# Nanobody Recognition of a DUF3813 Domain-Containing Protein

The target, a DUF3813 domain-containing protein, has the sequence: MGNLLFQQARDAVENAVSCSSGTEQQDLVYRAKNALQSAYANSSTAEKVQLREMQEQLQNITNLH

The starting binder, a 126-residue nanobody, has the sequence: EVQLVESGGGLVQAGGSLRLFCAASGFISKDSDFAWLRQAPGKRREWVADITSDGSIDYADSVKDRFTISRDNAKNTVSLQMNSLKPEDTAIYFCARIEEGDDYDYEYGLPFGVYWGQGTQVTVSS

Modelled complex:
Amino acid sequence: MGNLLFQQARDAVENAVSCSSGTEQQDLVYRAKNALQSAYANSSTAEKVQLREMQEQLQNITNLH
Amino acid sequence: EVQLVESGGGLVQAGGSLRLFCAASGFISKDSDFAWLRQAPGKRREWVADITSDGSIDYADSVKDRFTISRDNAKNTVSLQMNSLKPEDTAIYFCARIEEGDDYDYEYGLPFGVYWGQGTQVTVSS
Repeated sequence: MGNLLFQQARDAVENAVSCSSGTEQQDLVYRAKNALQSAYANSSTAEKVQLREMQEQLQNITNLH
Repeated sequence: EVQLVESGGGLVQAGGSLRLFCAASGFISKDSDFAWLRQAPGKRREWVADITSDGSIDYADSVKDRFTISRDNAKNTVSLQMNSLKPEDTAIYFCARIEEGDDYDYEYGLPFGVYWGQGTQVTVSS
């Protein structure tokens, strides 16, 4: 299990991706983006790959607008 | 186009070995980190191993002691030697390049880029 901030970022991205409400999803995406930035500072190479994939998931959601 | 080209995949029996190669296009920064990832059918892509620019190496627990990552900066290649292969190692294997200092997406993005190729199929029959 990576660092705590990494796990929090993963949870936040899952919440945003699974949300069916457009208004709530926008808030969850914003929080997930902040969590990703917080997790990056102490991330390993393996974690960086996963964080980048999570950011792409969030971008796909927001680009639907 | 594709910046990384993976090769060396194929069909092998359980217990066998394969060596994968990753050729990076053009000039590679000596500061780049590299990783191997794999994606089995119906699953998310998972990290397998990485090698940093300073030569530090790390492996996923599931492949530790069976796989060996190496890099050759003179040839711009990264290799993954896979020994004692198991059916659960069946997947498409991707080589990834990680670069820091990317200010793309500055405010809400990550200050690094990850680039990977099309992958090479490894199939391990029981």

The site lies on the target's helices and mixes polar and charged residues, such as Lys33, Gln37, Thr45 and Arg52, with the more hydrophobic Leu36, Tyr40 and Val49. All structures and binding outcomes described here are computed, and none is measured. Numbering is sequential along each chain and follows no antibody scheme. Each design is compared with the parent sequence, meaning the best design up to that point.

## CDR3 and the surface around target Gln37

The design with glutamine in place of Tyr108 is predicted to bind more avidly than the parent sequence. The starting nanobody has no reliable pose, and the new CDR3 glutamine makes no persistent contact with the target, so contacts do not explain the gain. Gln108 is carried forward.

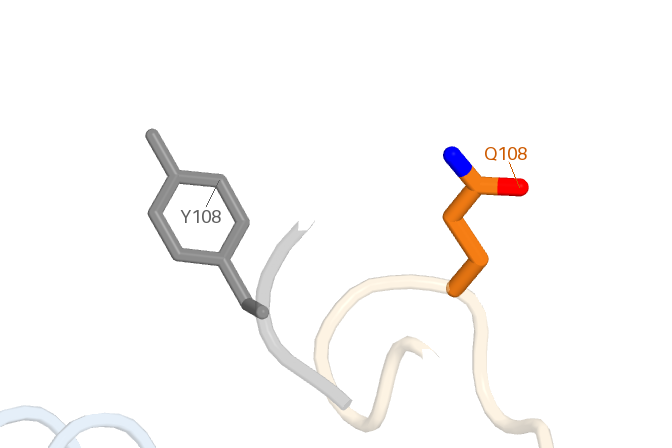
Glutamine (orange) in place of Tyr108 (gray), with the old binder laid onto the new pose; target residues, blue in close-ups, are too distant to be drawn. The close-ups each come from a single predicted structure, whose polar contacts are dashed; only those that persist from model to model count as bonds in the text.

With threonine in place of Asp103, computed binding surpasses that of the parent sequence. The CDR3 aspartate only grazes target Gln37, and threonine has no stable partner. Any benefit may come from removing a charge or altering the loop's shape. Thr103 is kept.

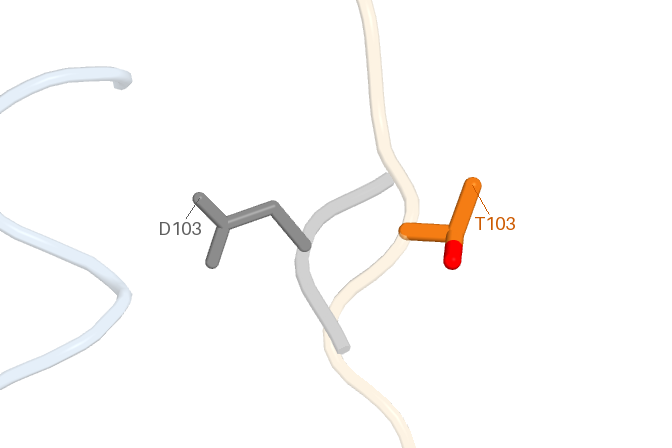
Threonine in place of Asp103, with no target residue near enough to be drawn.

Put threonine in place of Asp33 and aspartate in place of both Tyr106 and Gly109, and the nanobody ends up a weaker binder in the prediction. In CDR1, the hydrogen bond and packing with target Thr45 dwindle to a light touch. Tyr106 lies against target Lys33 and Gln37, whereas the shorter aspartate hardly reaches Gln37.

The pose shifts, giving Asp109 a salt bridge to target Lys33 and binder Asp50 a hydrogen bond to target Thr45, while binder Ile98 leaves target Val49. The new polar contacts apparently fail to repay the lost packing, although no single mutation can be blamed. The parent is unchanged.

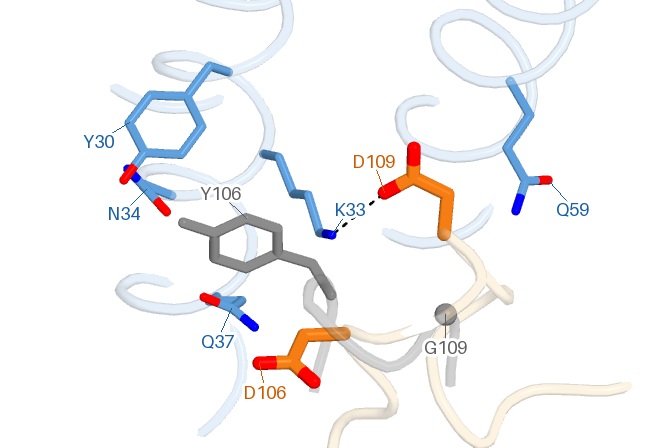
Aspartate in place of Tyr106 and Gly109, with target Tyr30, Lys33, Asn34, Gln37 and Gln59.

Were the binder to take arginine in place of Gly113, the expected result would be a large loss of binding. This CDR3 glycine brushes target Tyr40, while arginine, in a shifted pose, brushes the similarly charged target Arg52. Binder Leu110 gains contact with target Leu36 and Leu51, but Phe112 comes away from target Leu36 and Gln37. The added bulk may rearrange the loop at a net cost, and the design is set aside.

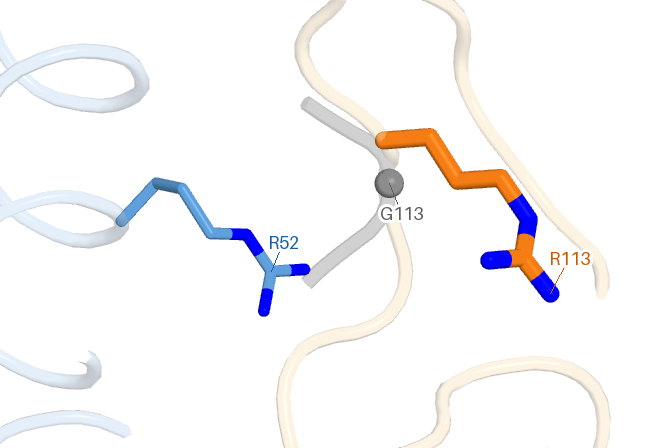
Arginine in place of Gly113, beside target Arg52.

The design with only aspartate in place of Gly109 is predicted to bind far less avidly than the parent sequence. Glycine has no lasting contact here, aspartate merely skims target Gln37, and binder Phe112 loses its packing on that glutamine. The loop plausibly gives up flexibility for a charge that finds no partner. The parent stands.

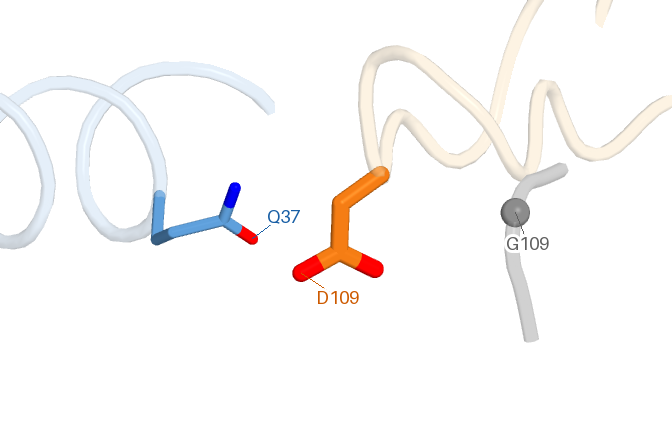
Aspartate in place of Gly109, beside target Gln37.

With histidine in place of Tyr104, leucine in place of Asp105 and phenylalanine in place of Tyr106, modelled binding trails far behind that of the parent sequence. In the parent, Tyr104 rests on target Gln37 and Tyr40 and hydrogen-bonds to the Gln37 backbone. Tyr106 covers target Lys33 and Gln37, and Asp105 has no regular partner. The variant cannot be placed reliably. Losing the Tyr104 contacts is one possible cause, but the mutations are not separated, and none is kept.

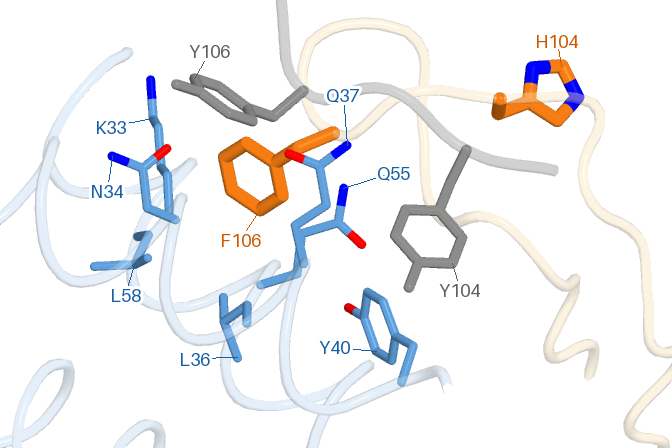
Histidine in place of Tyr104 and phenylalanine in place of Tyr106, near target residues including Lys33, Gln37 and Tyr40.

## CDR3 and the surface around target Arg52

Put aspartate in place of both Tyr106 and Gly109 and arginine in place of Gly113, and the nanobody emerges as a stronger predicted binder. The pose shifts, and Asp106 exchanges the tyrosine's packing for a glancing contact with target Gln59. Where glycine had no partner, Asp109 forms a salt bridge with target Arg52, lies against Gln55, and hydrogen-bonds to Gln59 and, through its backbone, to Gln37. Position 113 leaves target Tyr40 and sits near the like charge of Arg52.

Binder Glu100, Glu107 and Gln108 gain hydrogen bonds to target Tyr40, Gln37 and Tyr30, respectively, while some CDR1 and framework packing is lost. Asp109 and Arg113 each fare much worse alone, so the gain seems to depend on the combination, perhaps because it lets the loop settle where the Asp109 carboxylate has partners. All three mutations join the parent sequence.

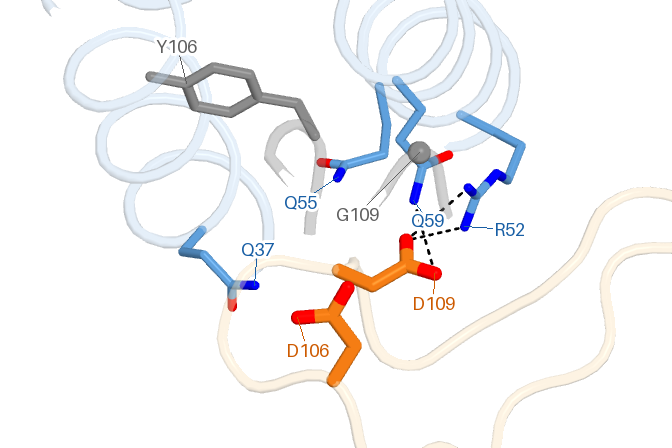
Aspartate in place of Tyr106 and Gly109, with target Gln37, Arg52, Gln55 and Gln59.

Were the binder to carry lysine in place of Asp109, the predicted result would be a severe loss of binding. No dependable pose remains. The aspartate pairs with target Arg52 amid three target glutamines, and reversing its charge probably turns that attraction into repulsion. Asp109 stays.

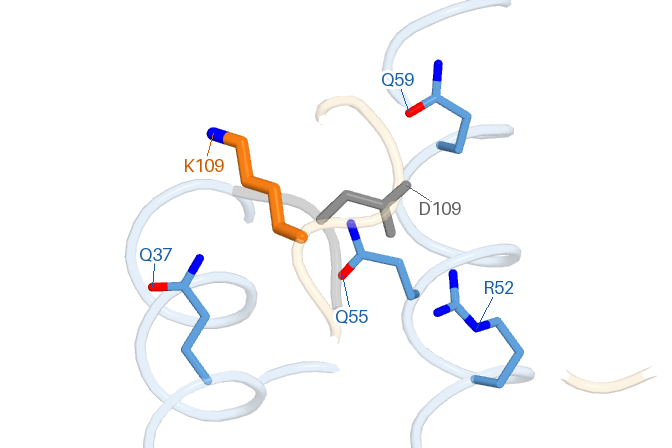
Lysine in place of Asp109, with target Gln37, Arg52, Gln55 and Gln59.

The design with threonine in place of Glu100, arginine in place of Gln108 and tryptophan in place of Leu110 is expected to bind far less avidly than the parent sequence. All three original residues engage the target: Glu100 at Tyr40, Gln108 at Tyr30, Lys33, Asn34 and Gln55, and Leu110 among Leu36, Gln37, Leu51 and Gln55. The variant has no trustworthy pose. Tryptophan may be too large, arginine may repel target Lys33, or threonine may fall short of target Tyr40. These possibilities cannot be distinguished, and the design is dropped.

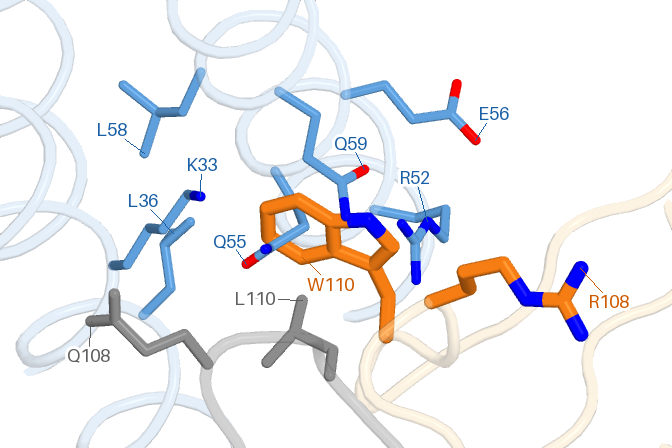
Tryptophan in place of Leu110 and arginine in place of Gln108, laid onto the parent's pose near target residues including Lys33, Leu36 and Gln55.

With tyrosine in place of Val114, computed binding falls far short of that of the parent sequence. Valine leans on target Arg52. Tyrosine keeps this contact, reaches target Val49 and hydrogen-bonds to target Glu53. Although binder Asp33 and Leu37 also gain packing, Ile98 leaves target Thr45, and Glu100 and Glu107 lose their hydrogen bonds to target Tyr40 and Gln37. The larger ring appears to gain local contacts at the expense of the rest of CDR3. Val114 is retained.

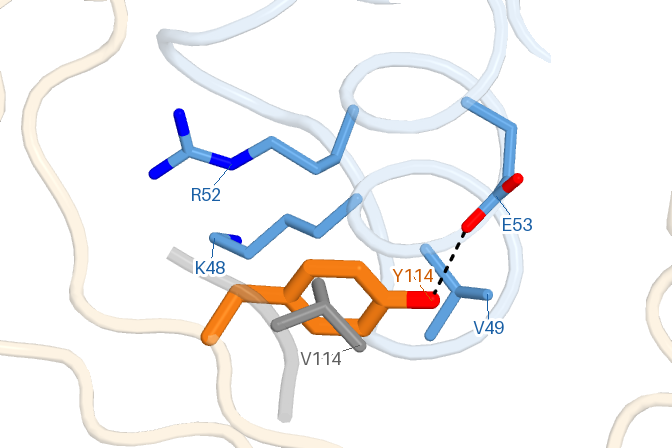
Tyrosine in place of Val114, with target Lys48, Val49, Arg52 and Glu53.

Put serine in place of Leu110, and the modelled nanobody ends up a much weaker binder. Leucine sits among target Leu36, Leu51, Gln37 and Gln55, whereas the serine variant cannot be positioned with confidence. A small polar side chain presumably leaves this partly hydrophobic patch uncovered, which suggests that leucine acts as an anchor. Leu110 stays.

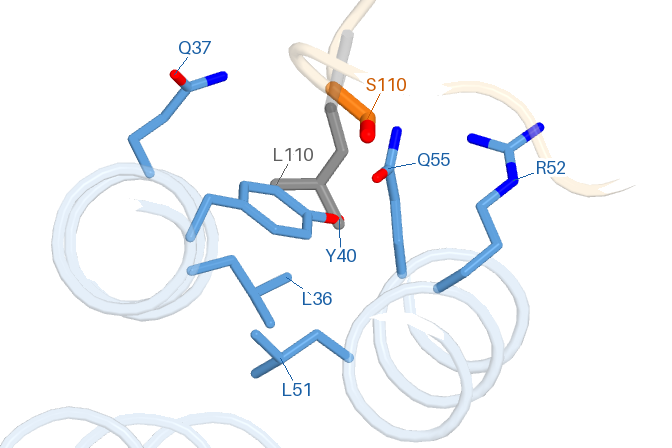
Serine in place of Leu110, with target Leu36, Gln37, Tyr40, Leu51, Arg52 and Gln55.

Were the binder to take phenylalanine in place of Arg113, a large loss of binding would be expected. The mutation removes a positive charge near target Arg52, but the ring finds no consistent contact. Leu110 gains packing on that arginine, while Gln108 loses its hydrogen bond to the backbone of target Tyr30. These modest changes hardly explain the size of the loss. Arg113, which may support the loop's conformation indirectly, is kept.

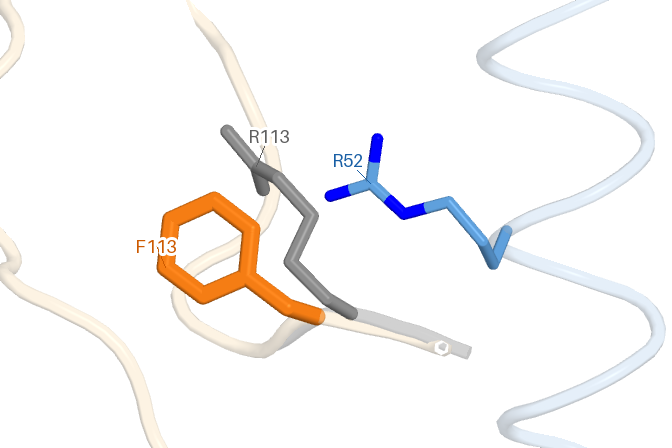
Phenylalanine in place of Arg113, beside target Arg52.

The design with proline in place of Gln108 is predicted to bind much less avidly than the parent sequence. Proline preserves the packing on target Lys33 and the backbone hydrogen bond to target Gln55, but forfeits glutamine's hydrogen bonds to target Tyr30 and Asn34. Nearby, Glu107 loses its bond to target Gln37, and Asp109 parts from target Gln55 and Gln59. Proline lacks a side-chain amide and restricts the backbone, which could account for both effects. Gln108 remains.

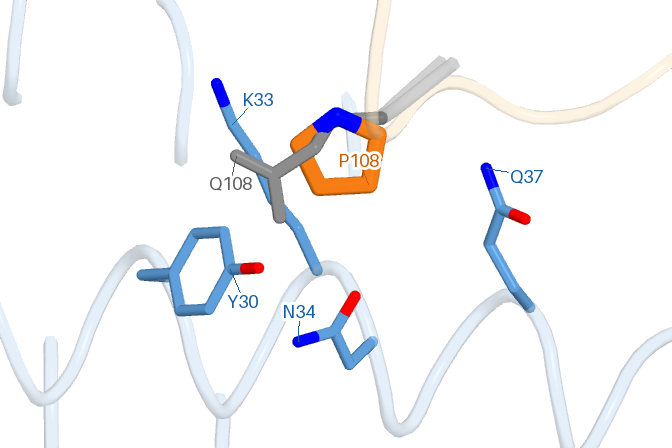
Proline in place of Gln108, with target Tyr30, Lys33, Asn34 and Gln37.

## The surface around target Thr45 and Val49

With arginine in place of Ile98, predicted binding lags far behind that of the parent sequence. Isoleucine, at the base of CDR3, fits against target Thr45 and Val49, while arginine lies along target Lys48. Binder Leu37 and Val114 pick up contact with target Val49, but the Glu100 and Glu107 hydrogen bonds disappear, as does the packing of Asp109 on target Gln55. A long cation beside a lysine is probably a poor substitute for compact hydrophobic contact. Ile98 is retained.

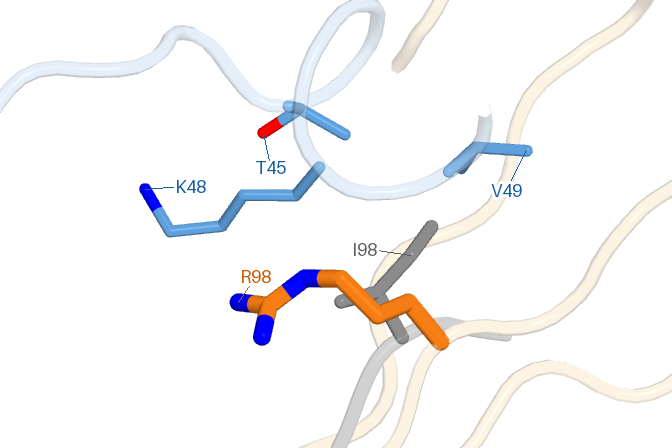
Arginine in place of Ile98, with target Thr45, Lys48 and Val49.

Put threonine in place of Asp33, this time alone, and the nanobody becomes a stronger binder in the model. The CDR1 aspartate hydrogen-bonds to target Thr45, which threonine scarcely touches, so the contacts do not account for the improvement. A neutral residue may be cheaper to shield from water than a carboxylate. Thr33 is carried forward.

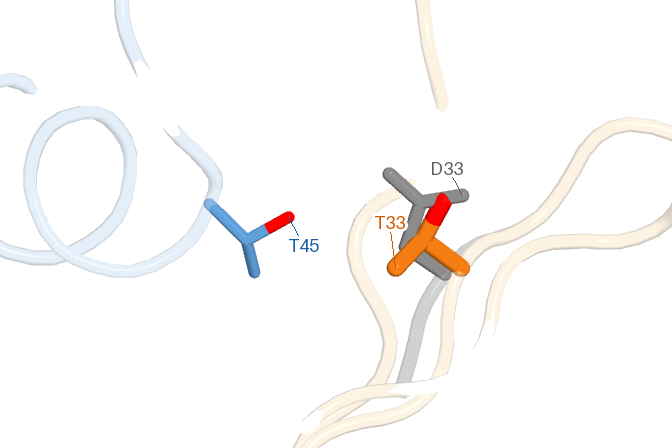
Threonine in place of binder Asp33, beside target Thr45.

Were the binder to carry glutamate in place of Asp50, the computed result would be a loss of binding. The CDR2 aspartate rests against target Thr45, and glutamate keeps that contact while adding a hydrogen bond. The decline has no evident cause in the contacts, though ordering a longer side chain may cost more than the bond returns. Asp50 stays.

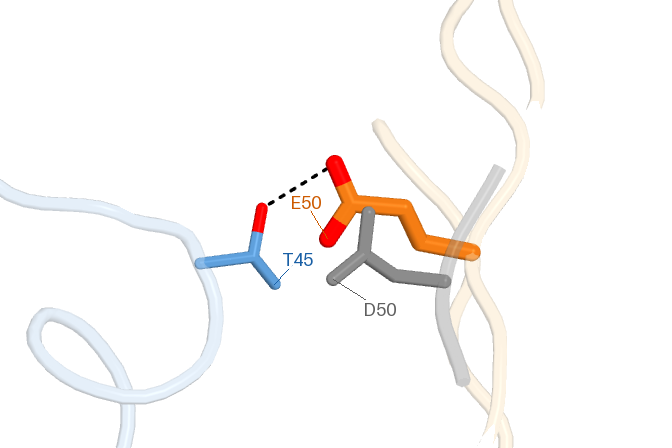
Glutamate in place of binder Asp50, beside target Thr45.

## The interface as a whole

The best design overall has the sequence: EVQLVESGGGLVQAGGSLRLFCAASGFISKDSTFAWLRQAPGKRREWVADITSDGSIDYADSVKDRFTISRDNAKNTVSLQMNSLKPEDTAIYFCARIEEGDTYDDEQDLPFRVYWGQGTQVTVSS

It differs from the start by Thr33, Thr103, Asp106, Gln108, Asp109 and Arg113. It is predicted to bind far better than the starting nanobody, through a confidently modelled interface.

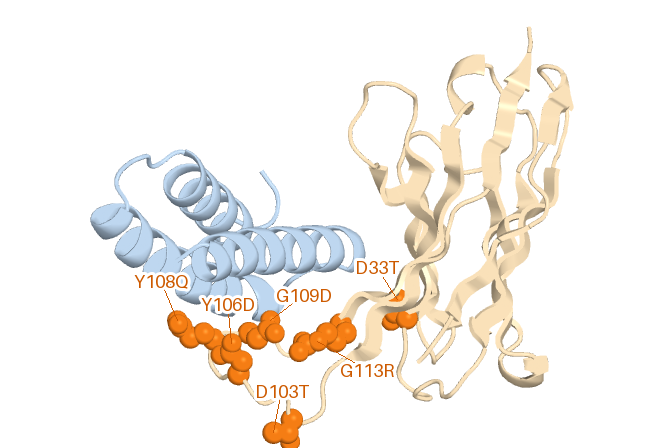
The final complex, with the target in pale blue, the binder in pale orange and the side chains that differ from the start as orange spheres.

The predictions favor a CDR3 that combines a polar network with well-fitted hydrophobic residues. Glutamine at 108 offers an amide to target Asn34, aspartate at 109 meets target Arg52 and Gln59, and glutamate at 100 engages target Tyr40 and Lys48. Leucine at 110 covers target Leu36 and Leu51, while the compact, branched Ile98 and Val114 rest on target Val49 and Arg52, respectively. Binder Pro111 and Phe112 lie against target Tyr40, and framework Leu37, Trp47 and Trp116 cover target Ala46 and Val49, although none of these five is varied.

The predictions also favor Asp106, Asp109 and Arg113 as a set, and threonine over aspartate at binder positions 33 and 103. They disfavor positive charge at binder positions 98 and 109, serine at 110, proline at 108, and aromatic rings at 113 and 114. They also caution against enlarging a side chain for the sake of an extra hydrogen bond, since binder Tyr114 and Glu50 each form one and each lower predicted binding.